# Reading the Interface of a THEM4 Minibinder

The surface this binder covers on acyl-coenzyme A thioesterase THEM4 consists of β-strands and adjoining loops, where arginines and a lysine lie among hydrophobic side chains. An 88-residue minibinder meets it with strands and loops of its own.

Target: MPFNYSDDYCFACGKKNPIGLKLDVKTSDGKAWAEFVPRKEFEGYHGYLHGGIIATLLDEIMVYAAHTVRIPSLTAELTVRYKKPALIGSRLLIEGKVVQNRGRLIRTEGTIKNEEGDIIATARATYMQVSG

Starting binder: GNISRDELLERIRESYEEHKENPDIYDYDFEGFVVSLYIWDDDGFVDVTVTILTEEYDLLGSMSAPKEWAEEMYEAFADAAVEVVRRQ

A model of the two together, with the target as the first chain:
Amino acid sequence: MPFNYSDDYCFACGKKNPIGLKLDVKTSDGKAWAEFVPRKEFEGYHGYLHGGIIATLLDEIMVYAAHTVRIPSLTAELTVRYKKPALIGSRLLIEGKVVQNRGRLIRTEGTIKNEEGDIIATARATYMQVSG
Amino acid sequence: GNISRDELLERIRESYEEHKENPDIYDYDFEGFVVSLYIWDDDGFVDVTVTILTEEYDLLGSMSAPKEWAEEMYEAFADAAVEVVRRQ
């Protein structure tokens, strides 16, 4: 049975969390991606996915990308830029990639696009592995 | 530890001028530390991040600004970096 770094109760990817996003993340060396269809329960403004959920999707996808190359210990920084609102019920493509892996530091970048190819949001993150 | 504020500032300026048309991450050894310049071009909206790290890539300090305000940020960063390094 494969090991994973979060249990089944993670808000973002946990399959057993009754209020979770249940994100099904795919990974390949330095990269991660997932599709996501926002449910009404994740609404922010009427008809649109909450910006905090957008940030959660980007954080999770970038953590998964980082884990393909090394297990990070701590998130040091997350920056999200919102470009276009995401409609409830629309299919989103969430992607993350490692852009630097040196010593104890990993940096990643992430994007969310809709089916039309429009960029919904972009992000970057820095992770630090604890010494020892 | 100890670093020269003015030499650090000039090194950052030179690195930005050299790389500003090629957004990427550029790391340099500087007086026993690593200085990192991260130019992030997000569809024409450009951030510049400067970071100082130990040789093992332990994060000591970091500052970011849009490119239009990067010079003021470099000066503040250089001042802060001297203090952070002194405590090492």
């Amino acid at each position: 049975m494969p090991f994973n770094y979060s249990d089944d109760y993670c808000f973002a990817c946990g399959k057993k969390n009754p209020i979770g996003l249940k994100l099904d993340v795919k990974t390949s060396d330095g990269k991660a991606w997932a599709e996501f269809v926002p449910r009404k329960e994740f609404e922010g403004y009427h008809g649109y996915l909450h910006g905090g959920i957008i940030a959660t999707l980007l954080d999770e996808i970038m953590v998964y990308a980082a884990h393909t190359v090394r297990i990070p210990s701590l998130t040091a920084e997350l920056t999200v830029r919102y470009k276009k609102p995401a409609l409830i019920g629309s299919r989103l493509l969430i992607e993350g990639k490692v852009v630097q892996n040196r010593g104890r530091l990993i940096r990643t970048e992430g994007t969310i696009k809709n089916e039309e190819g429009d960029i919904i949001a972009t992000a970057r993150a820095t992770y630090m592995q604890v010494s020892g | 530890g100890n670093i020269s504020r003015d030499e650090l500032l000039e090194r950052i300026r030179e690195s930005y001028e050299e790389h500003k048309e090629n957004p990427d991450i550029y790391d340099y050894d500087f007086e026993g530390f690593v200085v990192s310049l991260y130019i992030w071009d997000d569809d024409g909206f450009v951030d510049v991040t400067v970071t100082i790290l130990t040789e093992e890539y332990d994060l000591l300090g970091s500052m970011s600004a849009p490119k239009e305000w990067a010079e003021e940020m470099y000066e503040a960063f250089a001042d802060a970096a001297v203090e952070v390094v002194r405590r090492q």

Every structure and outcome here is a computed prediction, untested by experiment. All substitutions are in the binder, and each mutant is built from and compared with the best design so far.

## 1. Positions 25 and 42

Problem: Do valine in place of Ile25 and glutamate in place of Asp42 weaken or strengthen the predicted grip?

Solution: They weaken it greatly, leaving no reliable pose. Ile25 normally rests against target Val99, Gln100 and Arg107, while Asp42 forms salt bridges with target Arg81 and Lys83 and hydrogen-bonds to Thr122. Shortening one side chain or lengthening the other could spoil the fit.

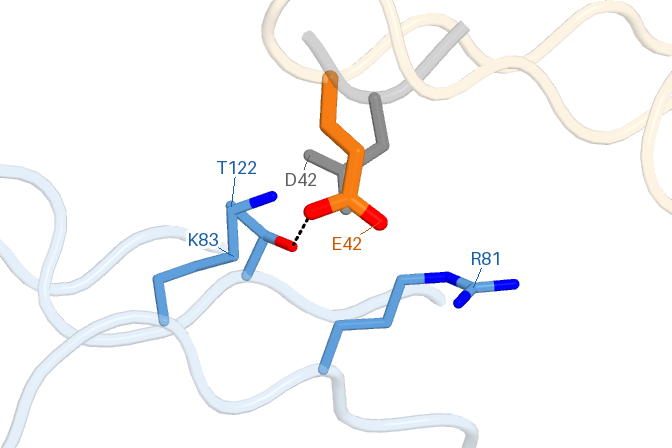
Glutamate in place of Asp42 near Arg81, Lys83 and Thr122, with the old side chain gray, the new one orange and target residues blue. In every panel, a dashed line is a polar contact in that particular model; a bond that most other predictions lack is treated as absent in the text.

## 2. Positions 42 and 57

Problem: Is a mutant with leucine in place of Asp42 and glutamine in place of Tyr57 likely to gain or lose affinity?

Solution: It is likely to lose a great deal, and its placement becomes uncertain. Leucine cannot form salt bridges, and glutamine lacks the ring that lies against target Arg102, Gly103 and Leu105. Either could be responsible.

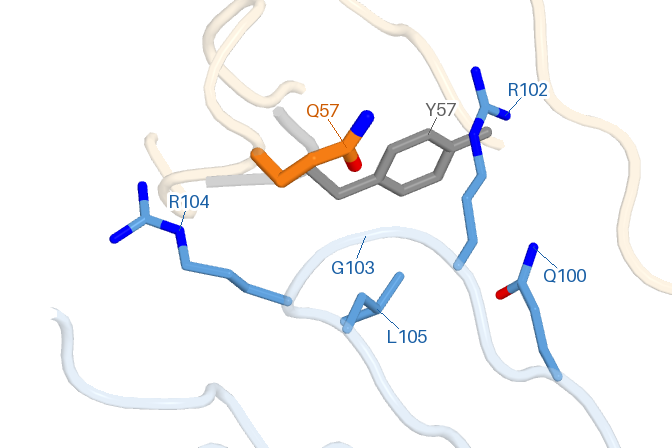
Glutamine in place of Tyr57 near target Arg102, Gly103 and Leu105.

## 3. Positions 42 and 59

Problem: What is the verdict on serine in place of Asp42 with isoleucine in place of Leu59?

Solution: Favorable, with stronger predicted binding. Serine gives up both salt bridges but keeps the hydrogen bond to target Thr122. Leu59 only grazed target Met128, whereas isoleucine packs against it and Leu105. Binder Trp40 also reaches target Thr79 and Glu109. Closer packing may outweigh the lost charge, though neither substitution can be credited alone. Both carry forward.

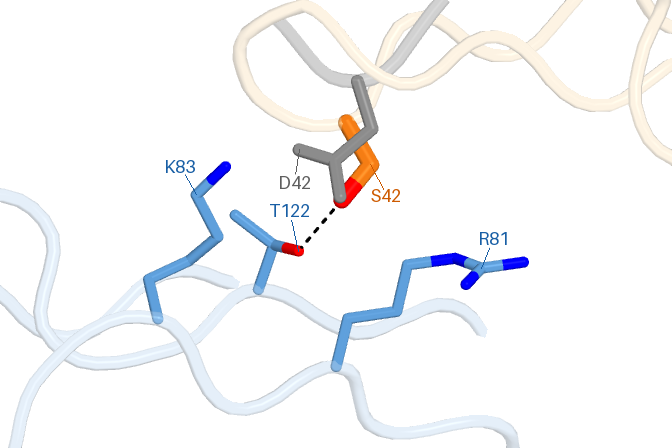
Serine in place of Asp42 near target Arg81, Lys83 and Thr122.

## 4. Position 25

Problem: How does histidine in place of Ile25 compare with the best design so far?

Solution: It falls far behind in predicted binding, with no dependable pose. A flat, polar ring probably fits poorly where isoleucine meets target Val99 and the carbon chains of Gln100 and Arg107.

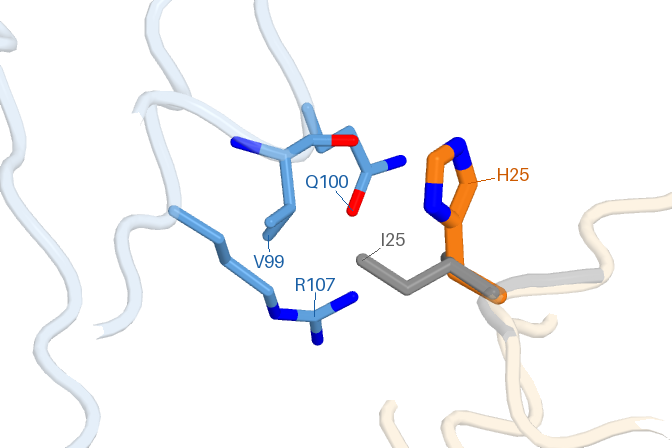
Histidine in place of Ile25 near target Val99, Gln100 and Arg107.

## 5. Positions 53 and 58

Problem: Do phenylalanine in place of Leu53 and tyrosine in place of Asp58 improve recognition?

Solution: No, predicted recognition worsens sharply, and no clear complex emerges. Leu53 only brushes target Leu105, but that need not mean a ring fits there. Tyrosine also removes the charge that pairs with target Arg104.

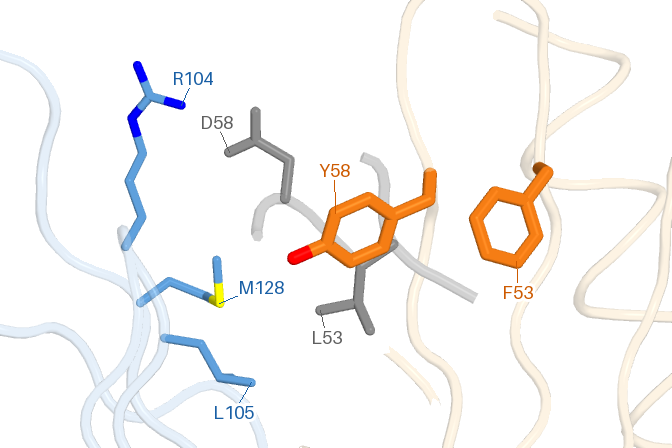
Phenylalanine in place of Leu53 and tyrosine in place of Asp58, overlaid on the earlier pose near target Arg104, Leu105 and Met128.

## 6. Positions 27 and 56

Problem: Do tyrosine in place of Asp27 and histidine in place of Glu56 improve or worsen predicted binding?

Solution: They worsen it greatly, leaving the pose unresolved. Asp27 hydrogen-bonds to target Gln100, and Glu56 bonds backbone to backbone with target Arg104. Histidine could keep that backbone bond, but both substitutions remove negative charge beside a positive surface.

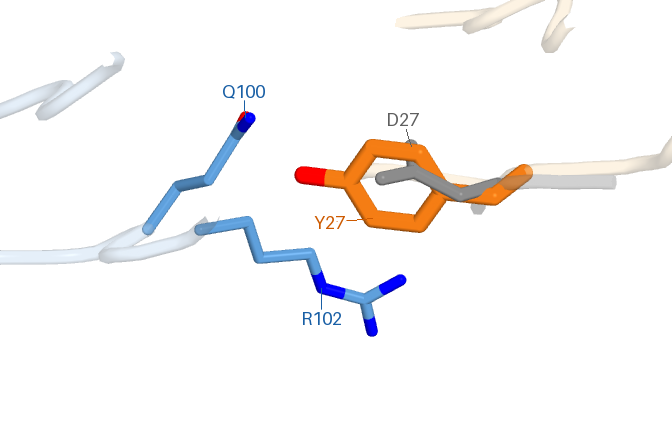
Tyrosine in place of Asp27 near target Gln100 and Arg102.

## 7. Positions 38 and 53

Problem: Do glutamine in place of Tyr38 and lysine in place of Leu53 loosen or tighten the modelled grip?

Solution: They loosen it severely, and no trustworthy pose remains. Tyr38 lies against target Arg107 and Arg124 and hydrogen-bonds to Glu109, a combination glutamine probably cannot reproduce. Lysine also brings positive charge toward target Leu105, among arginines.

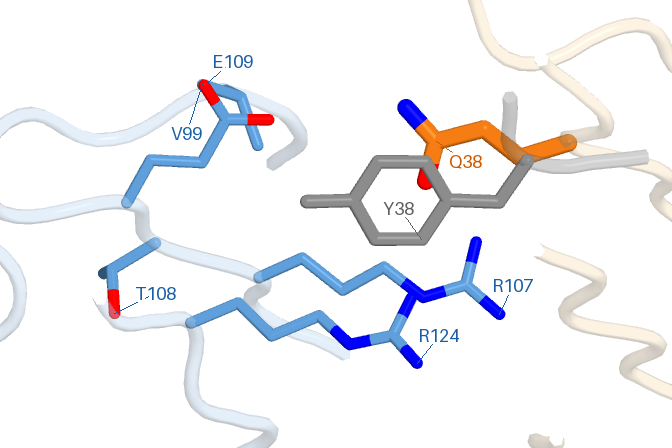
Glutamine in place of Tyr38, overlaid on the earlier pose near target Arg107, Glu109 and Arg124.

## 8. Positions 43 and 47

Problem: Should we expect arginine in place of Asp43 and tyrosine in place of Asp47 to raise or lower affinity?

Solution: Expect a large drop, with no settled placement. Asp43 pairs with target Lys83, and Asp47 with target Arg81 and Arg124. Neither replacement can make those salt bridges, and arginine may repel the lysine.

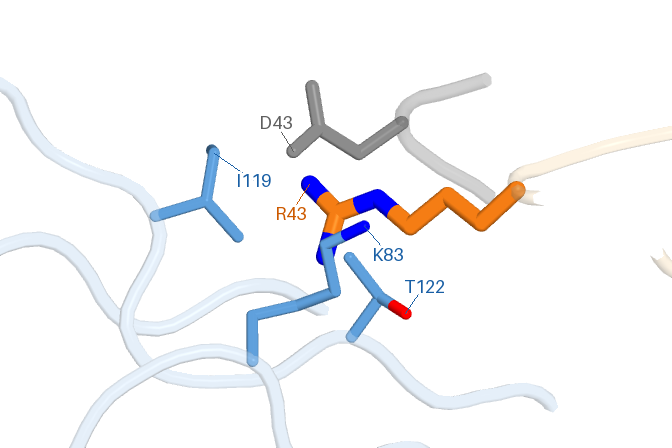
Arginine in place of Asp43, overlaid on the earlier pose near target Lys83, Ile119 and Thr122.

## 9. Positions 38 and 45

Problem: What is the verdict on leucine in place of both Tyr38 and Phe45?

Solution: Unfavorable, with much weaker predicted binding. Leu38 keeps target Arg124 but loses Arg107 and the hydrogen bond to Glu109. Leu45 scarcely reaches target Arg81, which phenylalanine lay against. Binder Ile25 and Trp40 lose some packing too, suggesting a broader loosening.

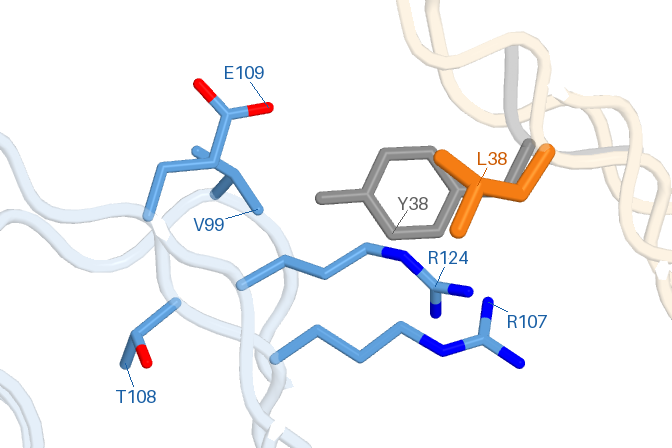
Leucine in place of Tyr38 near target Arg107, Glu109 and Arg124.

## 10. Positions 25 and 59

Problem: Where does a mutant with leucine in place of Ile25 and phenylalanine in place of Ile59 stand?

Solution: Far behind in predicted binding, without a credible pose. Both stay hydrophobic, so shape may be the difficulty, either against target Val99 or against target Leu105 and Met128.

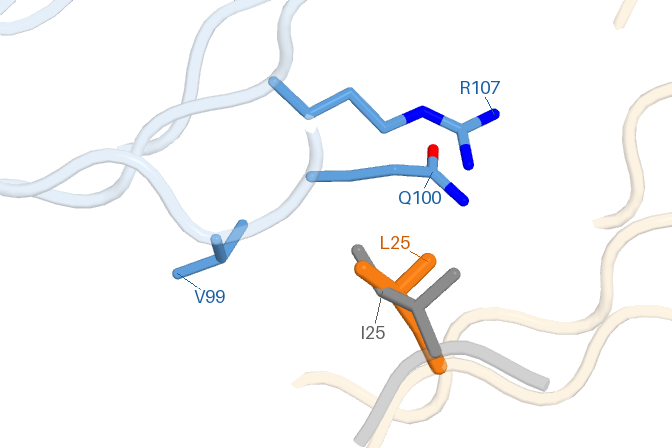
Leucine in place of Ile25 near target Val99, Gln100 and Arg107.

## 11. Positions 58 and 59

Problem: Do asparagine in place of Asp58 and phenylalanine in place of Ile59 improve recognition?

Solution: No, predicted recognition worsens. Neutral asparagine loses the salt bridge to target Arg104, while phenylalanine keeps target Met128 but loses Leu105. A pose survives with Phe59 here, which hints that Leu25 contributed to the previous mutant's collapse.

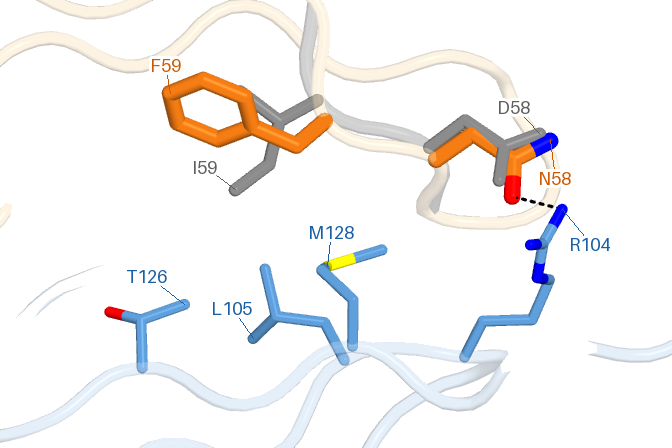
Asparagine in place of Asp58 and phenylalanine in place of Ile59 near target Arg104, Leu105 and Met128.

## 12. Position 45

Problem: Does aspartate in place of Phe45 help or hurt predicted binding?

Solution: It helps, and carries forward. Packing against target Arg81 gives way to a salt bridge with target Lys83, to which binder Ser42 now hydrogen-bonds through both backbone and side chain. This polar network seems to outweigh the loss of binder Asp43's backbone bond to Lys83 and binder Asp47's bridge to target Arg124.

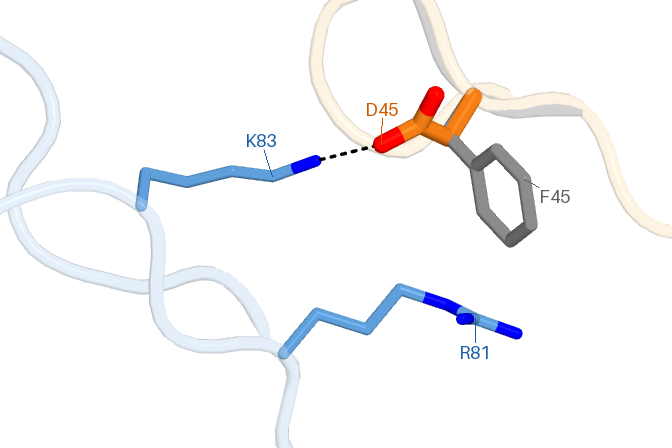
Aspartate in place of Phe45 near target Arg81 and Lys83.

## 13. Positions 42 and 58

Problem: Do glycine in place of Ser42 and serine in place of Asp58 weaken or strengthen the computed grip?

Solution: They weaken it greatly, and the binder has no definite placement. Glycine removes the hydroxyl that bonds to target Lys83 and Thr122, while serine removes the charge facing target Arg104. Either loss may matter.

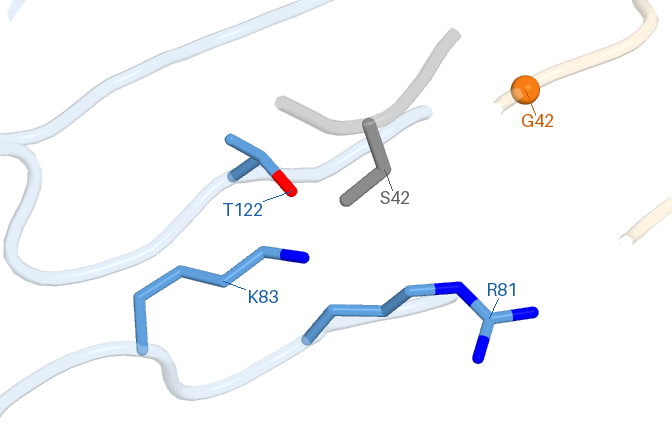
Glycine in place of Ser42, overlaid on the earlier pose near target Arg81, Lys83 and Thr122.

## 14. Position 67

Problem: Is glutamate in place of Lys67 likely to gain or lose affinity?

Solution: Likely neither, and it is not kept. Neither side chain steadily touches the target. Binder Glu56 loses its backbone bond to target Arg104, apparently at little cost.

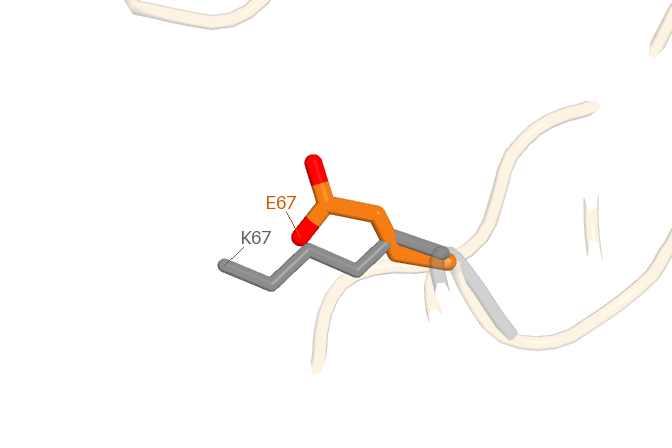
Glutamate in place of Lys67, with no target residue close enough to draw.

## 15. Position 57

Problem: What is the verdict on glutamate in place of Tyr57?

Solution: Unfavorable, with far weaker predicted binding. Glutamate gains a salt bridge with target Arg102 and a hydrogen bond to Gly103's backbone, but loses the packing against Leu105. The ring's coverage of both Arg102 and Leu105 appears more valuable than the new polar contacts.

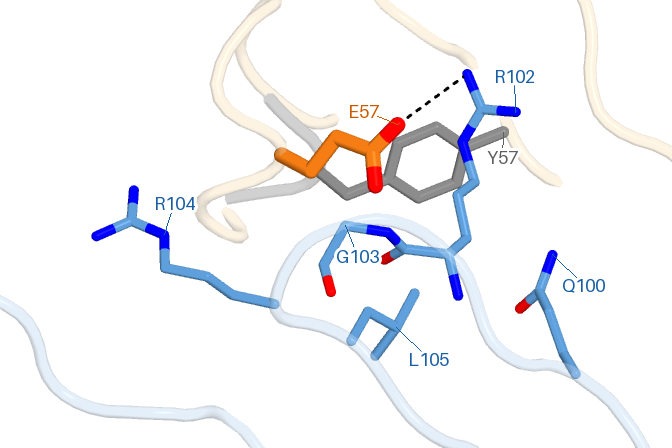
Glutamate in place of Tyr57 near target Arg102, Gly103 and Leu105.

## 16. Position 27

Problem: How does glutamate in place of Asp27 compare with the best design so far?

Solution: It trails far behind in predicted binding. It keeps the hydrogen bond to target Gln100 and adds a salt bridge with Arg102, yet binder Ser36 and Thr51 lose their hydrogen bonds to target Arg107, and Glu56 its backbone bond. The longer side chain may shift the binder's sheet.

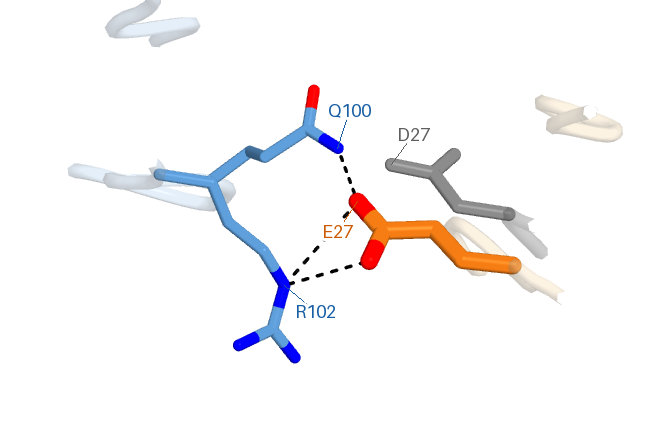
Glutamate in place of Asp27 near target Gln100 and Arg102.

## 17. Positions 42 and 57

Problem: Do glutamine in place of Ser42 and valine in place of Tyr57 improve recognition?

Solution: No, predicted recognition is much worse. Glutamine packs against target Arg81 and Thr122 but loses serine's side-chain hydrogen bonds, and binder Trp40 leaves Arg81. Valine keeps target Leu105 but not Arg102, again suggesting that position 57 should cover both.

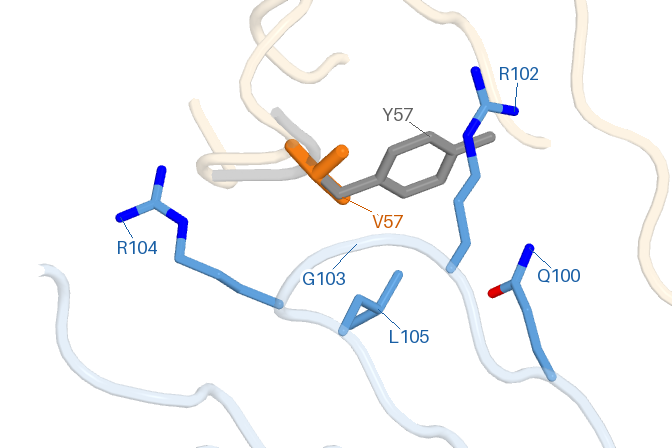
Valine in place of Tyr57 near target Arg102 and Leu105.

## 18. Positions 74 and 79

Problem: Do phenylalanine in place of Tyr74 and asparagine in place of Asp79 improve or worsen predicted binding?

Solution: They improve it, and both carry forward. These positions in the binder's second helix make no steady target contact before or after, so contacts do not explain the gain.

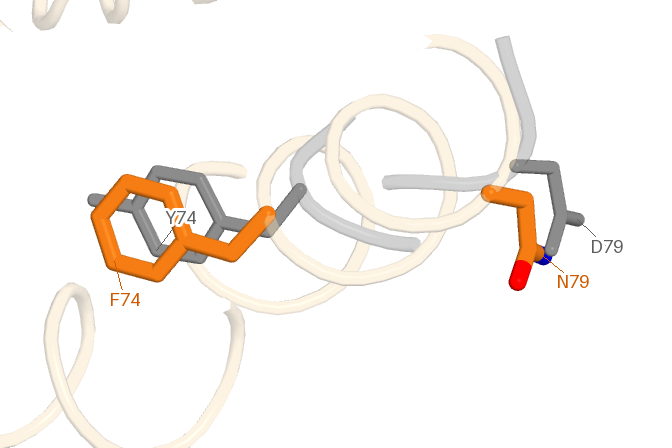
Phenylalanine in place of Tyr74 and asparagine in place of Asp79, with no target residue close enough to draw.

## 19. Positions 12 and 45

Problem: Do threonine in place of Ile12 and isoleucine in place of Asp45 loosen or tighten the predicted grip?

Solution: They loosen it. Isoleucine forfeits the salt bridge to target Lys83, and binder Ser42 loses its side-chain bond to that lysine. This fits a preference for aspartate at 45, although Thr12, away from the interface in the first helix, could also affect the fold.

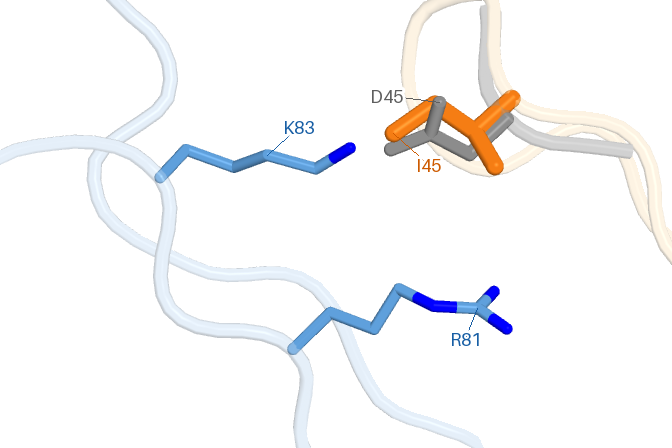
Isoleucine in place of Asp45 near target Arg81 and Lys83.

## The resulting design

Mutant 18 is the best overall, with a confidently modelled interface and far better predicted binding than the start. It carries Ser42, Asp45, Ile59, Phe74 and Asn79.

Final binder: GNISRDELLERIRESYEEHKENPDIYDYDFEGFVVSLYIWDSDGDVDVTVTILTEEYDILGSMSAPKEWAEEMFEAFANAAVEVVRRQ

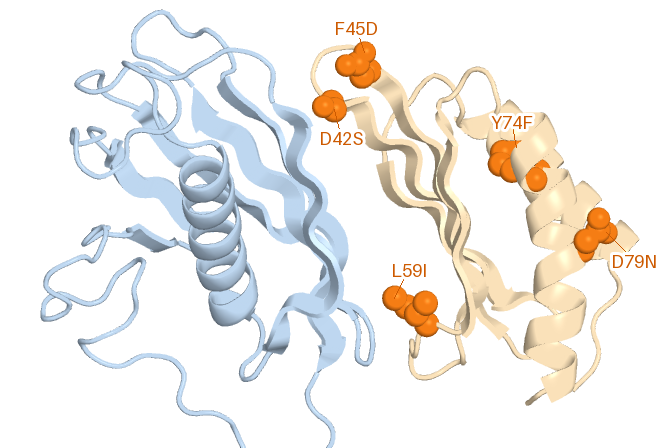
The final complex, with the target pale blue, the binder pale orange and side chains that differ from the start as orange spheres.

## What THEM4 wants from a binder

The predictions favor aromatic side chains laid against the target's arginines: binder Tyr38 on Arg107 and Arg124, Trp40 on Arg81 and Arg124, and Tyr57 across Arg102 and Leu105. They favor isoleucine at 25, against target Val99, and at 59, against target Met128.

Short polar side chains complete the modelled interface. Binder Asp45, Asp47 and Asp58 pair with target Lys83, Arg81 and Arg104 respectively, and Asp27 bonds to target Gln100. Binder Ser42 bonds to target Lys83 and Thr122, Ser36 and Thr51 to Arg107, and Thr49 to Arg124. Many of these preferences rest on paired substitutions, and positions 36, 40, 49 and 51 are never varied.

The predictions argue against reshaping Ile25, lengthening Asp27, removing the rings at 38 and 57, or neutralizing the salt-bridging aspartates. Even on this positive surface, they disfavor a new salt bridge that costs existing packing at Leu105 or the hydrogen bonds to Arg107.